The target was a reactive intermediate/imine deaminase. Its site was mostly loops, with exposed backbone and hydrophobic side chains, and the binder was an antibody Fv.

Target sequence: MKRVIFTNNAPAPIGPYSQAIENNGMLFISGQVPIDPATGKIVEGSIAEQTRQVMENIRAIVNAANFGNDLSKILKCTIYLSDMSLFGAMNEVYGTYFPTQPPARAAFAVKGLPLGALVEIEAVAMR

Starting Fv: VH: QVQLVQSGAEVKKPGASVKVSCKAFGYTFTSYLIHWVRQAPGQGLEWVGWIQPEVDVTNYAQKFQGRVTMTRDTSISTAYMELSRLRSDDTAVYYCARNTGDDLHLGIWGQGTMVTVSS VL: DIQMTQSPSSVSASVGDRVTIACRASESINNALNWYQQRPGKAPQLLIYAADDLESGVPSRFSGSGSGTDFTLTINSLQPEDFATYYCQQGYSVSLTFGGGTKLEIK

The predicted pose of the binder on its target:
């Protein structure tokens, strides 16, 4: 039975999607943009600050789903960038969230991201 | 076809409340935000707030905090905006509108509801 | 809140003219700028989203440009139906704001 995950500590859905769906111990996390849920805006700063906010939005969803508060249960991340020149700075921040056994990953540039974001990350986790 | 249909015009006295309805047709009501935007006679557009109907989460413009309440009834695909402690400068056409896609541009608009506040 | 400033507040022009309307945001909104047309007595209609993307069914004489804080709506070869009020709106924040409007009048 699929379970819909919602928390006020991550951006509310604005279209036909959930923040995450859990089924049979698998958690599928919608792509997160760097909106600070407290202000409703993309965070101030460069790709580093945007990456940090994206990872904190993912953490809030993981926590709300009862998958812990560290990101150790994440198996896969897919990273969408507005430009590949942002990869290095994104990667430095992203890496701090996975001190051991980082998840499987794809990263690439896309034509455009919602709300003019520089980065979006989706993830899959498992208990 | 996607459309939003609003309740009829209202005339109210200062201090009263008004509740405007917005019924959605032709799409899954709970999947998109419903925004409320008002326009005083001869004036520009002013965003009031939105509701996410699935999870009943609201976001109001600071100017309206404490006076506006947005609700919905998902069984009849209808959103509501209630504005309390009305004053004459609340006289306006109130529109509901829906965002499109994963973005906050407003592609679908209701016909508008005139609310007149006069003593 | 993010303030949106439109200029001019009104413009007079003739059929066939090229008109530009400016919109400035109080802080960077990347490309999250939308344009609406409102004819008298009607609800607004979306023209352009994401600064330069035309909504389906909008004539190609409309175009948008800009990013960051400064944005422009351009109407090439005005038609009689283009005399209306135009609004910009930022969609960068989940709390939306509109510009004050620009009324385009027939000369």
């Amino acid at each position: 039975m699929k379970r819909v995950i919602f928390t006020n500590n991550a951006p509310a859905p604005i279209g036909p999607y959930s923040q995450a769906i859990e089924n049979n111990g698998m958690l599928f996390i919608s792509g997160q943009v760097p909106i600070d849920p407290a202000t409703g805006k993309i965070v101030e700063g460069s790709i580093a600050e945007q990456t940090r906010q994206v990872m904190e939005n993912i953490r809030a969803i993981v926590n709300a789903a009862n998958f812990g508060n560290d990101l150790s249960k994440i198996l896969k991340c897919t990273i969408y960038l507005s430009d590949m020149s942002l990869f290095g700075a994104m990667n430095e921040v992203y890496g701090t969230y996975f001190p051991t056994q980082p998840p499987a990953r794809a990263a690439f540039a896309v034509k455009g991201l919602p709300l003019g974001a520089l980065v979006e990350i989706e993830a899959v986790a498992m208990r | 076809q996607v459309q939003l249909v609003q309740s009829g015009a209202e005339v109210k006295k200062p201090g009263a409340s008004v509740k405007v309805s917005c019924k959605a047709f032709g799409y899954t009501f709970t999947s998109y935000l419903i925004h409320w935007v008002r326009q005083a006679p001869g004036q520009g557009l002013e965003w009031v707030g939105w509701i996410q109907p699935e999870v009943d989460v609201t976001n109001y413009a600071q100017k309206f905090q404490g006076r506006v309440t947005m609700t919905r009834d998902t069984s009849i695909s209808t959103a509501y905006m209630e504005l309390s402690r009305l004053r004459s400068d609340d006289t306006a056409v109130y529109y509901c509108a829906r965002n499109t896609g994963d973005d906050l541009h407003l592609g679908i608009w209701g016909q508008g509801t005139m609310v007149t506040v006069s003593s | 809140d993010i303030q949106m400033t439109q200029s001019p507040s009104s413009v007079s022009a003739s059929v066939g003219d090229r008109v530009t309307i400016a919109c400035r945001a109080s802080e960077s909104i990347n490309n999250a700028l939308n344009w609406y047309q409102q004819r008298p007595g009607k609800a607004p209609q979306l023209l352009i989203y994401a600064a330069d993307d035309l909504e389906s069914g909008v004539p190609s004489r409309f175009s948008g440009s800009g990013s960051g804080t400064d944005f422009t709506l351009t109407i090439n070869s005005l038609q009689p139906e283009d005399f209306a009020t135009y609004y910009c709106q930022q969609g960068y924040s989940v709390s939306l704001t509109f510009g004050g409007g620009t009324k385009l009048e027939i000369k």

Every structure and every change in binding described here was computed, not measured. Numbering runs sequentially along each chain; antibody residues are marked heavy-chain or light-chain, and all others belong to the target.

The first design changed V to Y at light-chain position 94, in CDR-L3, where valine touched G40 and shared a backbone hydrogen bond with it. Introduced into this binder, the substitution was a predicted improvement for binding, and this design became the parent, the best so far and the basis for further changes. Tyrosine kept those contacts, reached P11, I14 and I35, and hydrogen-bonded to the A12 backbone. Its ring probably filled hydrophobic space beyond valine's reach.

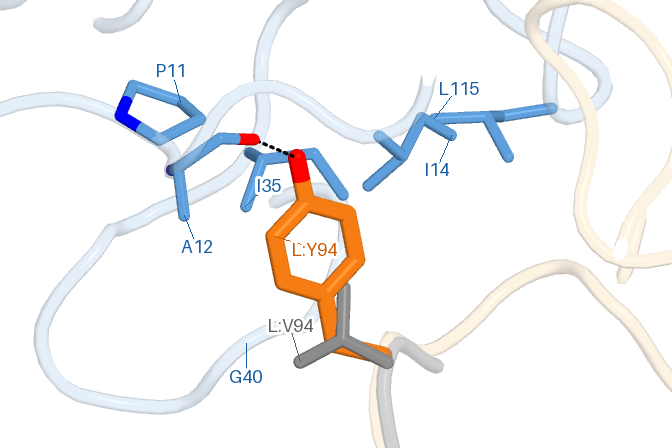
V (gray) to Y (orange) at light-chain position 94, with target P11, A12, I14, I35 and G40 in blue. Dashes in these pictures mark polar contacts in a single prediction; the description keeps to bonds found in a majority of the models.

Next came Q to H at heavy-chain position 52, which grazed P13, with Y to I at light-chain position 94, which spanned P11, I14, I35 and G40. Carrying both, the modelled complex appeared far less stable than the parent. Histidine settled against P13, but isoleucine held only G40, and heavy-chain V57 left F6. Losing the ring was a plausible cause, though neither substitution was tested alone.

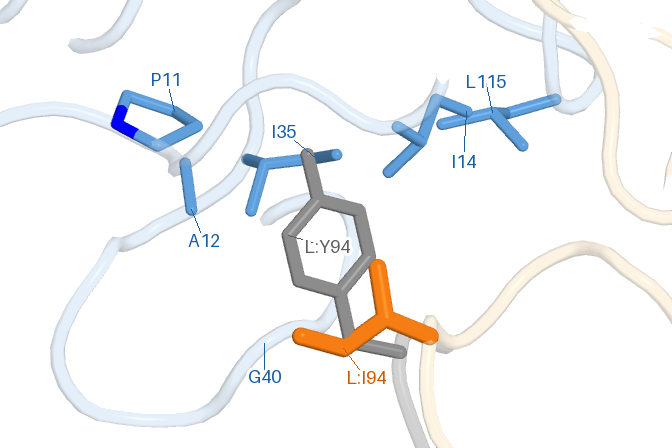
Y to I at light-chain position 94, near target P11, I14, I35 and G40.

Another design paired G to V at heavy-chain position 101, which lightly touched I14 and G15, with Y to V at light-chain position 94, again replacing the ring beside P11 and I35. Against the parent, the pair was predicted to leave a much poorer binder. No reliable bound arrangement emerged, so contacts could not explain the result.

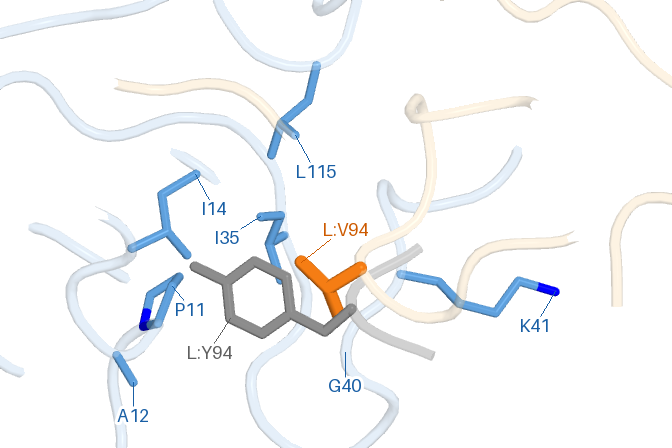
Y to V at light-chain position 94, near target P11, I14, I35 and G40.

In CDR-H2, V to Y at heavy-chain position 55 replaced a side chain resting on F6. This was a predicted gain for binding, and it was carried forward. Tyrosine touched both F6 and P13, suggesting that a ring could bridge the target's strand and the neighbouring loop.

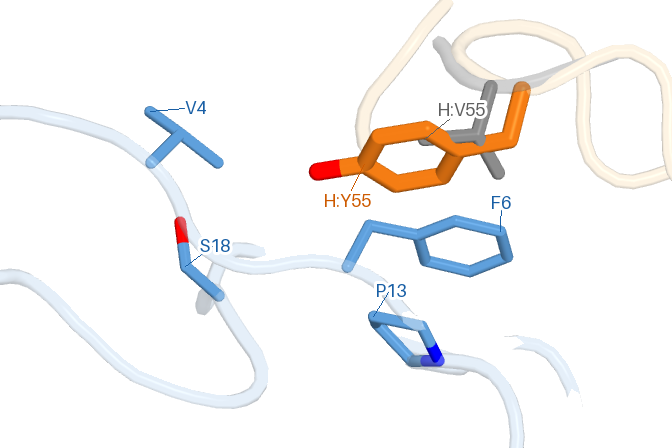
V to Y at heavy-chain position 55, beside target F6 and P13.

G to W at light-chain position 91 changed a residue that only brushed L115. With tryptophan, the computed complex appeared far less stable than the parent. The ring met L115, and light-chain S93 gained contact with K41, but heavy-chain D103 lost its hydrogen bond to the L115 backbone and heavy-chain L104 lost its packing there. The bulk probably displaced CDR-H3.

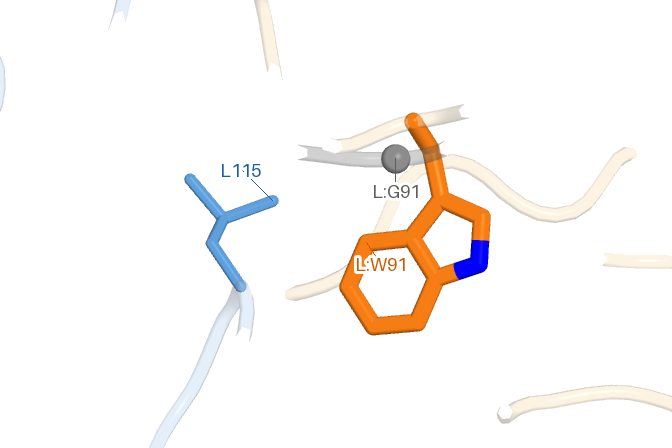
G to W at light-chain position 91, beside target L115.

Y to F at heavy-chain position 55 removed the hydroxyl from the ring lying against F6 and P13. Binding was predicted to be about unchanged, and tyrosine stayed. Phenylalanine kept both contacts and added V4, so the ring seemed to matter more than its hydroxyl.

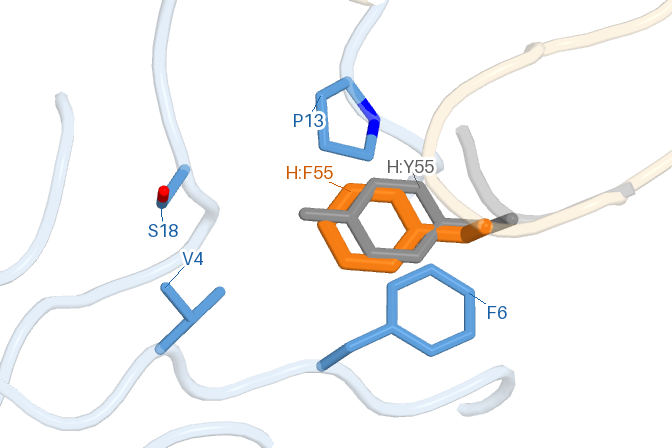
Y to F at heavy-chain position 55, beside target V4, F6 and P13.

In CDR-H3, D to S at heavy-chain position 102 shortened a side chain touching Y17. The substitution was neutral for predicted binding and was not kept. Serine only skimmed I14, P114 and L115, suggesting that the Y17 contact contributed little.

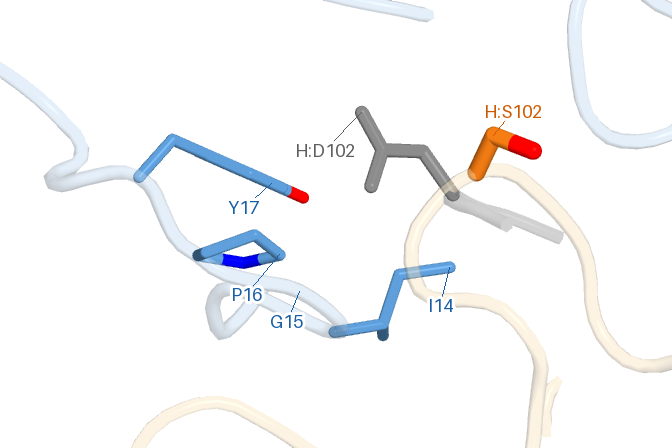
D to S at heavy-chain position 102, near target I14 and Y17.

Y to D at heavy-chain position 32 came with D to G at heavy-chain position 103. The tyrosine had covered G15 and P16, while the aspartate had touched L115 and hydrogen-bonded to its backbone. Carrying both, the modelled complex looked much less stable than the parent. Each new residue made only glancing contact, and light-chain Y94 lost P11, although heavy-chain D102 gained P114. Either the missing ring or the missing bond could have been costly.

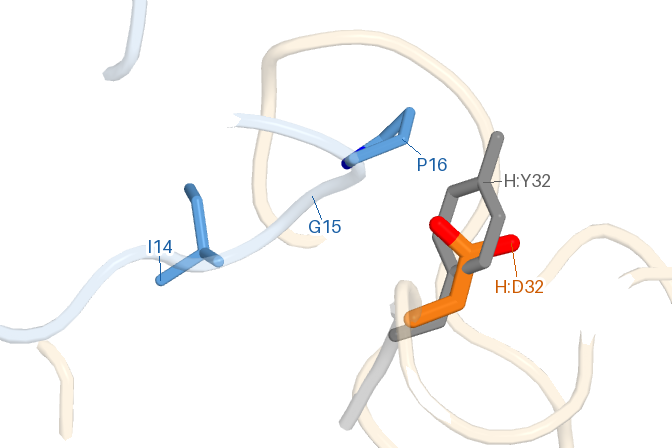
Y to D at heavy-chain position 32, near target I14, G15 and P16.

S to D at heavy-chain position 31, which touched P16, was combined with Y to I at light-chain position 92, which touched I42 and G116. Against the parent, the pair was predicted to make a better binder, and both were kept. Aspartate retained P16 and isoleucine retained I42, and they added backbone-to-backbone hydrogen bonds with G15 and I42, respectively. Light-chain S93 also met K41. Better seating of the loops may have helped, though the credit could not be divided.

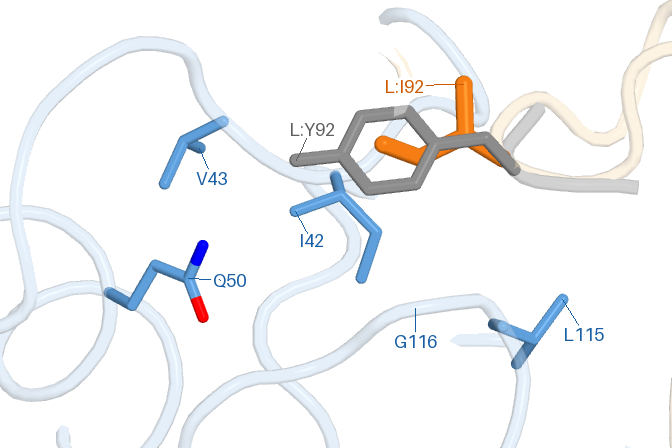
Y to I at light-chain position 92, near target I42 and G116.

Then came I to S at light-chain position 92, against I42, and Y to F at light-chain position 94, whose tyrosine now touched I14, I35, G40 and L115 and bonded to A12. Together they were a predicted improvement, giving a new parent. Serine kept just the backbone bond to I42. Phenylalanine gave up A12 and I35 but gained P11, and light-chain A32 met L115. Apparently neither the hydroxyl at 94 nor bulk at 92 was essential.

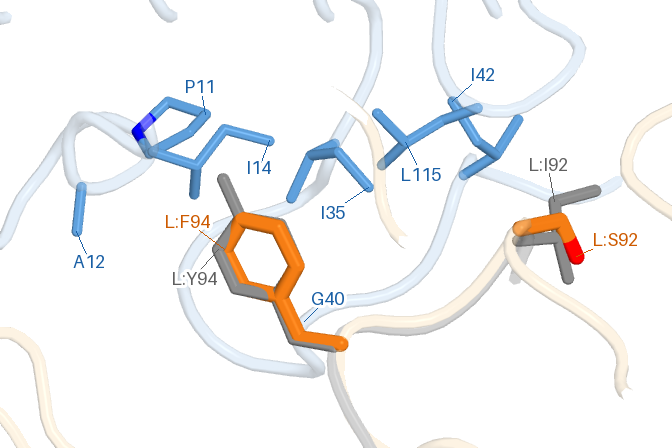
Y to F at light-chain position 94 and I to S at light-chain position 92, near target P11, I14, G40 and I42.

L to P at heavy-chain position 104 altered a residue lying against L115. With proline, the computed complex appeared far less stable than the parent. The L115 contact survived, but light-chain F94 traded its packing against P11 and G40 for I35. Proline's constrained backbone may have reshaped CDR-H3 and disturbed its neighbours.

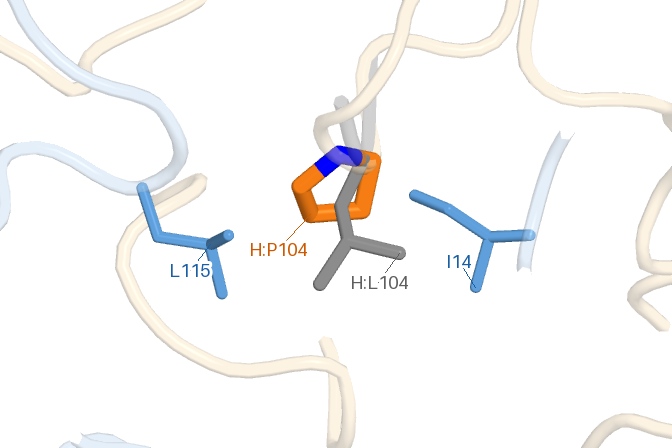
L to P at heavy-chain position 104, beside target I14 and L115.

S to A at light-chain position 92, bonded to I42, accompanied F to H at light-chain position 94, nestled among P11, I14, G40 and L115. The pair was predicted to leave a poorer binder than the parent. Both backbone bonds remained, but histidine touched only I35 and G40. Its smaller, more polar ring probably suited this hydrophobic patch less well, though alanine may have contributed.

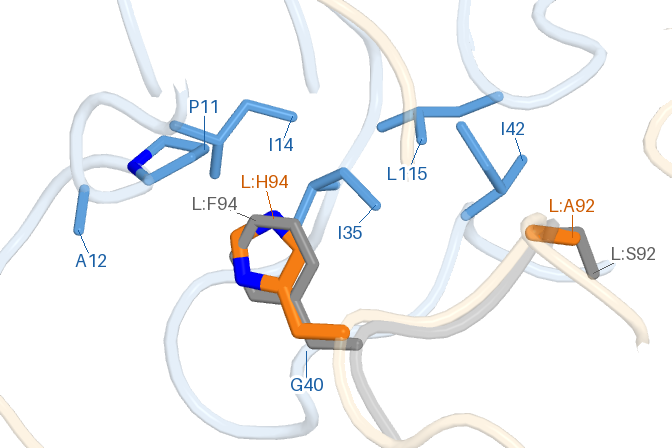
F to H at light-chain position 94 and S to A at light-chain position 92, near target I14, I35, G40 and I42.

S to Y at light-chain position 93 enlarged a residue touching K41. Introduced into the parent, it was a large predicted setback. Tyrosine still touched K41, but that lysine lost its salt bridge with light-chain E27 and its contact with light-chain I2, and light-chain S92 lost its bond to I42. The ring seemingly fitted only by disrupting its surroundings.

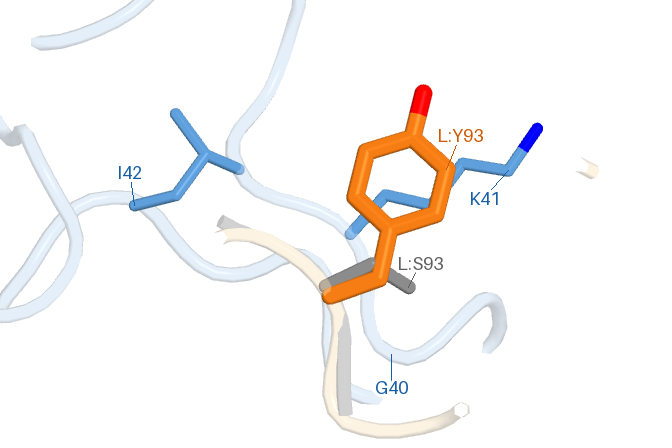
S to Y at light-chain position 93, beside target G40, K41 and I42.

Y to L at heavy-chain position 55, which bridged F6 and P13, was paired with S to Y at light-chain position 92, bonded to I42. Carrying these, the modelled complex appeared much less stable than the parent. Leucine reached only F6, and tyrosine touched I42 without the backbone bond. Heavy-chain Q52 and heavy-chain D103 also lost hydrogen bonds to P13 and L115, respectively, suggesting a wider shift in fit.

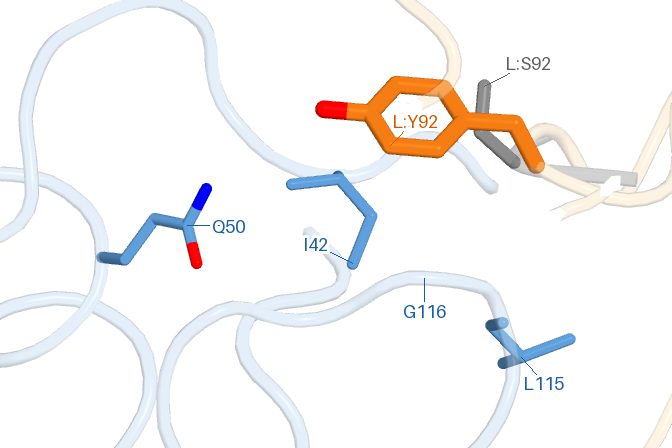
S to Y at light-chain position 92, near target I42, Q50 and G116.

Y to F at heavy-chain position 55, on F6 and P13, returned alongside D to Y at heavy-chain position 103, which touched P114 and bonded to L115. The combination was predicted to bind less well than the parent. Phenylalanine again added V4, while the new tyrosine only grazed the L115 loop. Heavy-chain D102 picked up a bond to L115, but bonds to P13 and I42 disappeared. Since phenylalanine alone had been neutral earlier, losing the aspartate was the likelier cause.

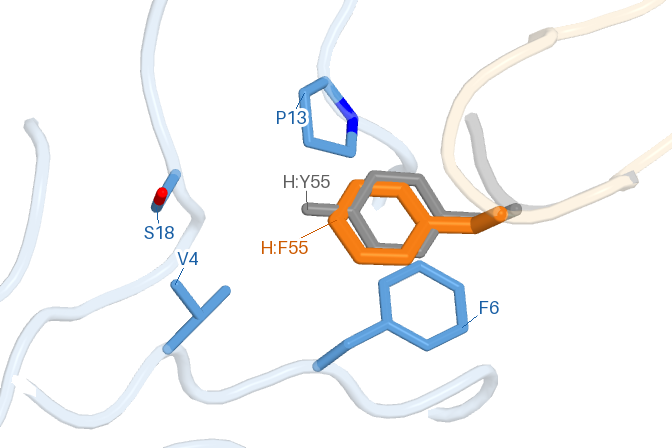
Y to F at heavy-chain position 55, near target V4, F6 and P13.

D to M at heavy-chain position 31, against G15 and P16, came with E to Y at light-chain position 27, which formed a salt bridge with K41 but lay near the like-charged E44. Together they were a setback for predicted binding. Methionine preserved the aspartate's contacts, whereas tyrosine scarcely reached K41. Losing the salt bridge plausibly outweighed any relief of repulsion, although packing also shifted elsewhere.

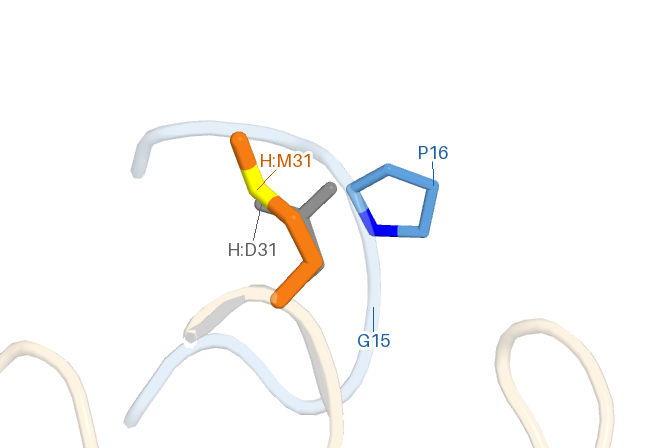
D to M at heavy-chain position 31, beside target G15 and P16.

The best design overall carried heavy-chain D31, heavy-chain Y55, light-chain S92 and light-chain F94. It was predicted to bind far better than the start, with a confidently modelled interface.

Its sequence: VH: QVQLVQSGAEVKKPGASVKVSCKAFGYTFTDYLIHWVRQAPGQGLEWVGWIQPEYDVTNYAQKFQGRVTMTRDTSISTAYMELSRLRSDDTAVYYCARNTGDDLHLGIWGQGTMVTVSS VL: DIQMTQSPSSVSASVGDRVTIACRASESINNALNWYQQRPGKAPQLLIYAADDLESGVPSRFSGSGSGTDFTLTINSLQPEDFATYYCQQGSSFSLTFGGGTKLEIK

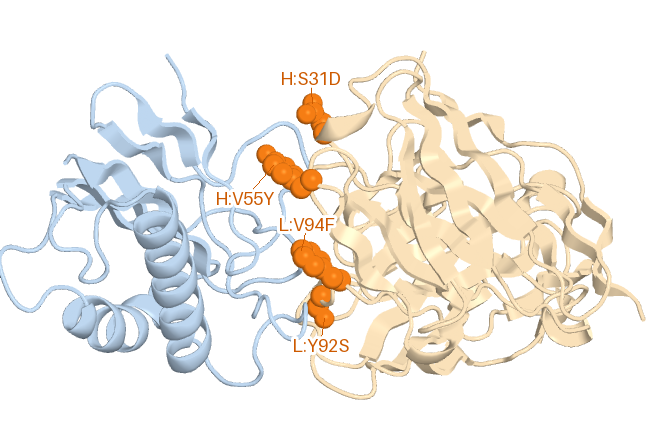
The final complex, with the target pale blue, the binder pale orange and side chains differing from the start as orange spheres.

So what did this target want from a binder? The predictions favored phenylalanine or tyrosine at two places: light-chain position 94, against P11, I14 and G40, and heavy-chain position 55, across F6 and P13. They favored backbone hydrogen bonds from heavy-chain position 31 to G15 and from light-chain position 92 to I42, made by aspartate and serine in the best design. On evidence from paired substitutions, they also favored keeping the ring of heavy-chain Y32 over P16, the hydrogen bond from heavy-chain D103 to L115, and the charge of light-chain E27 beside K41. The things to avoid, by these predictions, were bulky rings at light-chain positions 91 and 93 and proline in place of heavy-chain L104, each of which touched the target while costing its neighbours their contacts.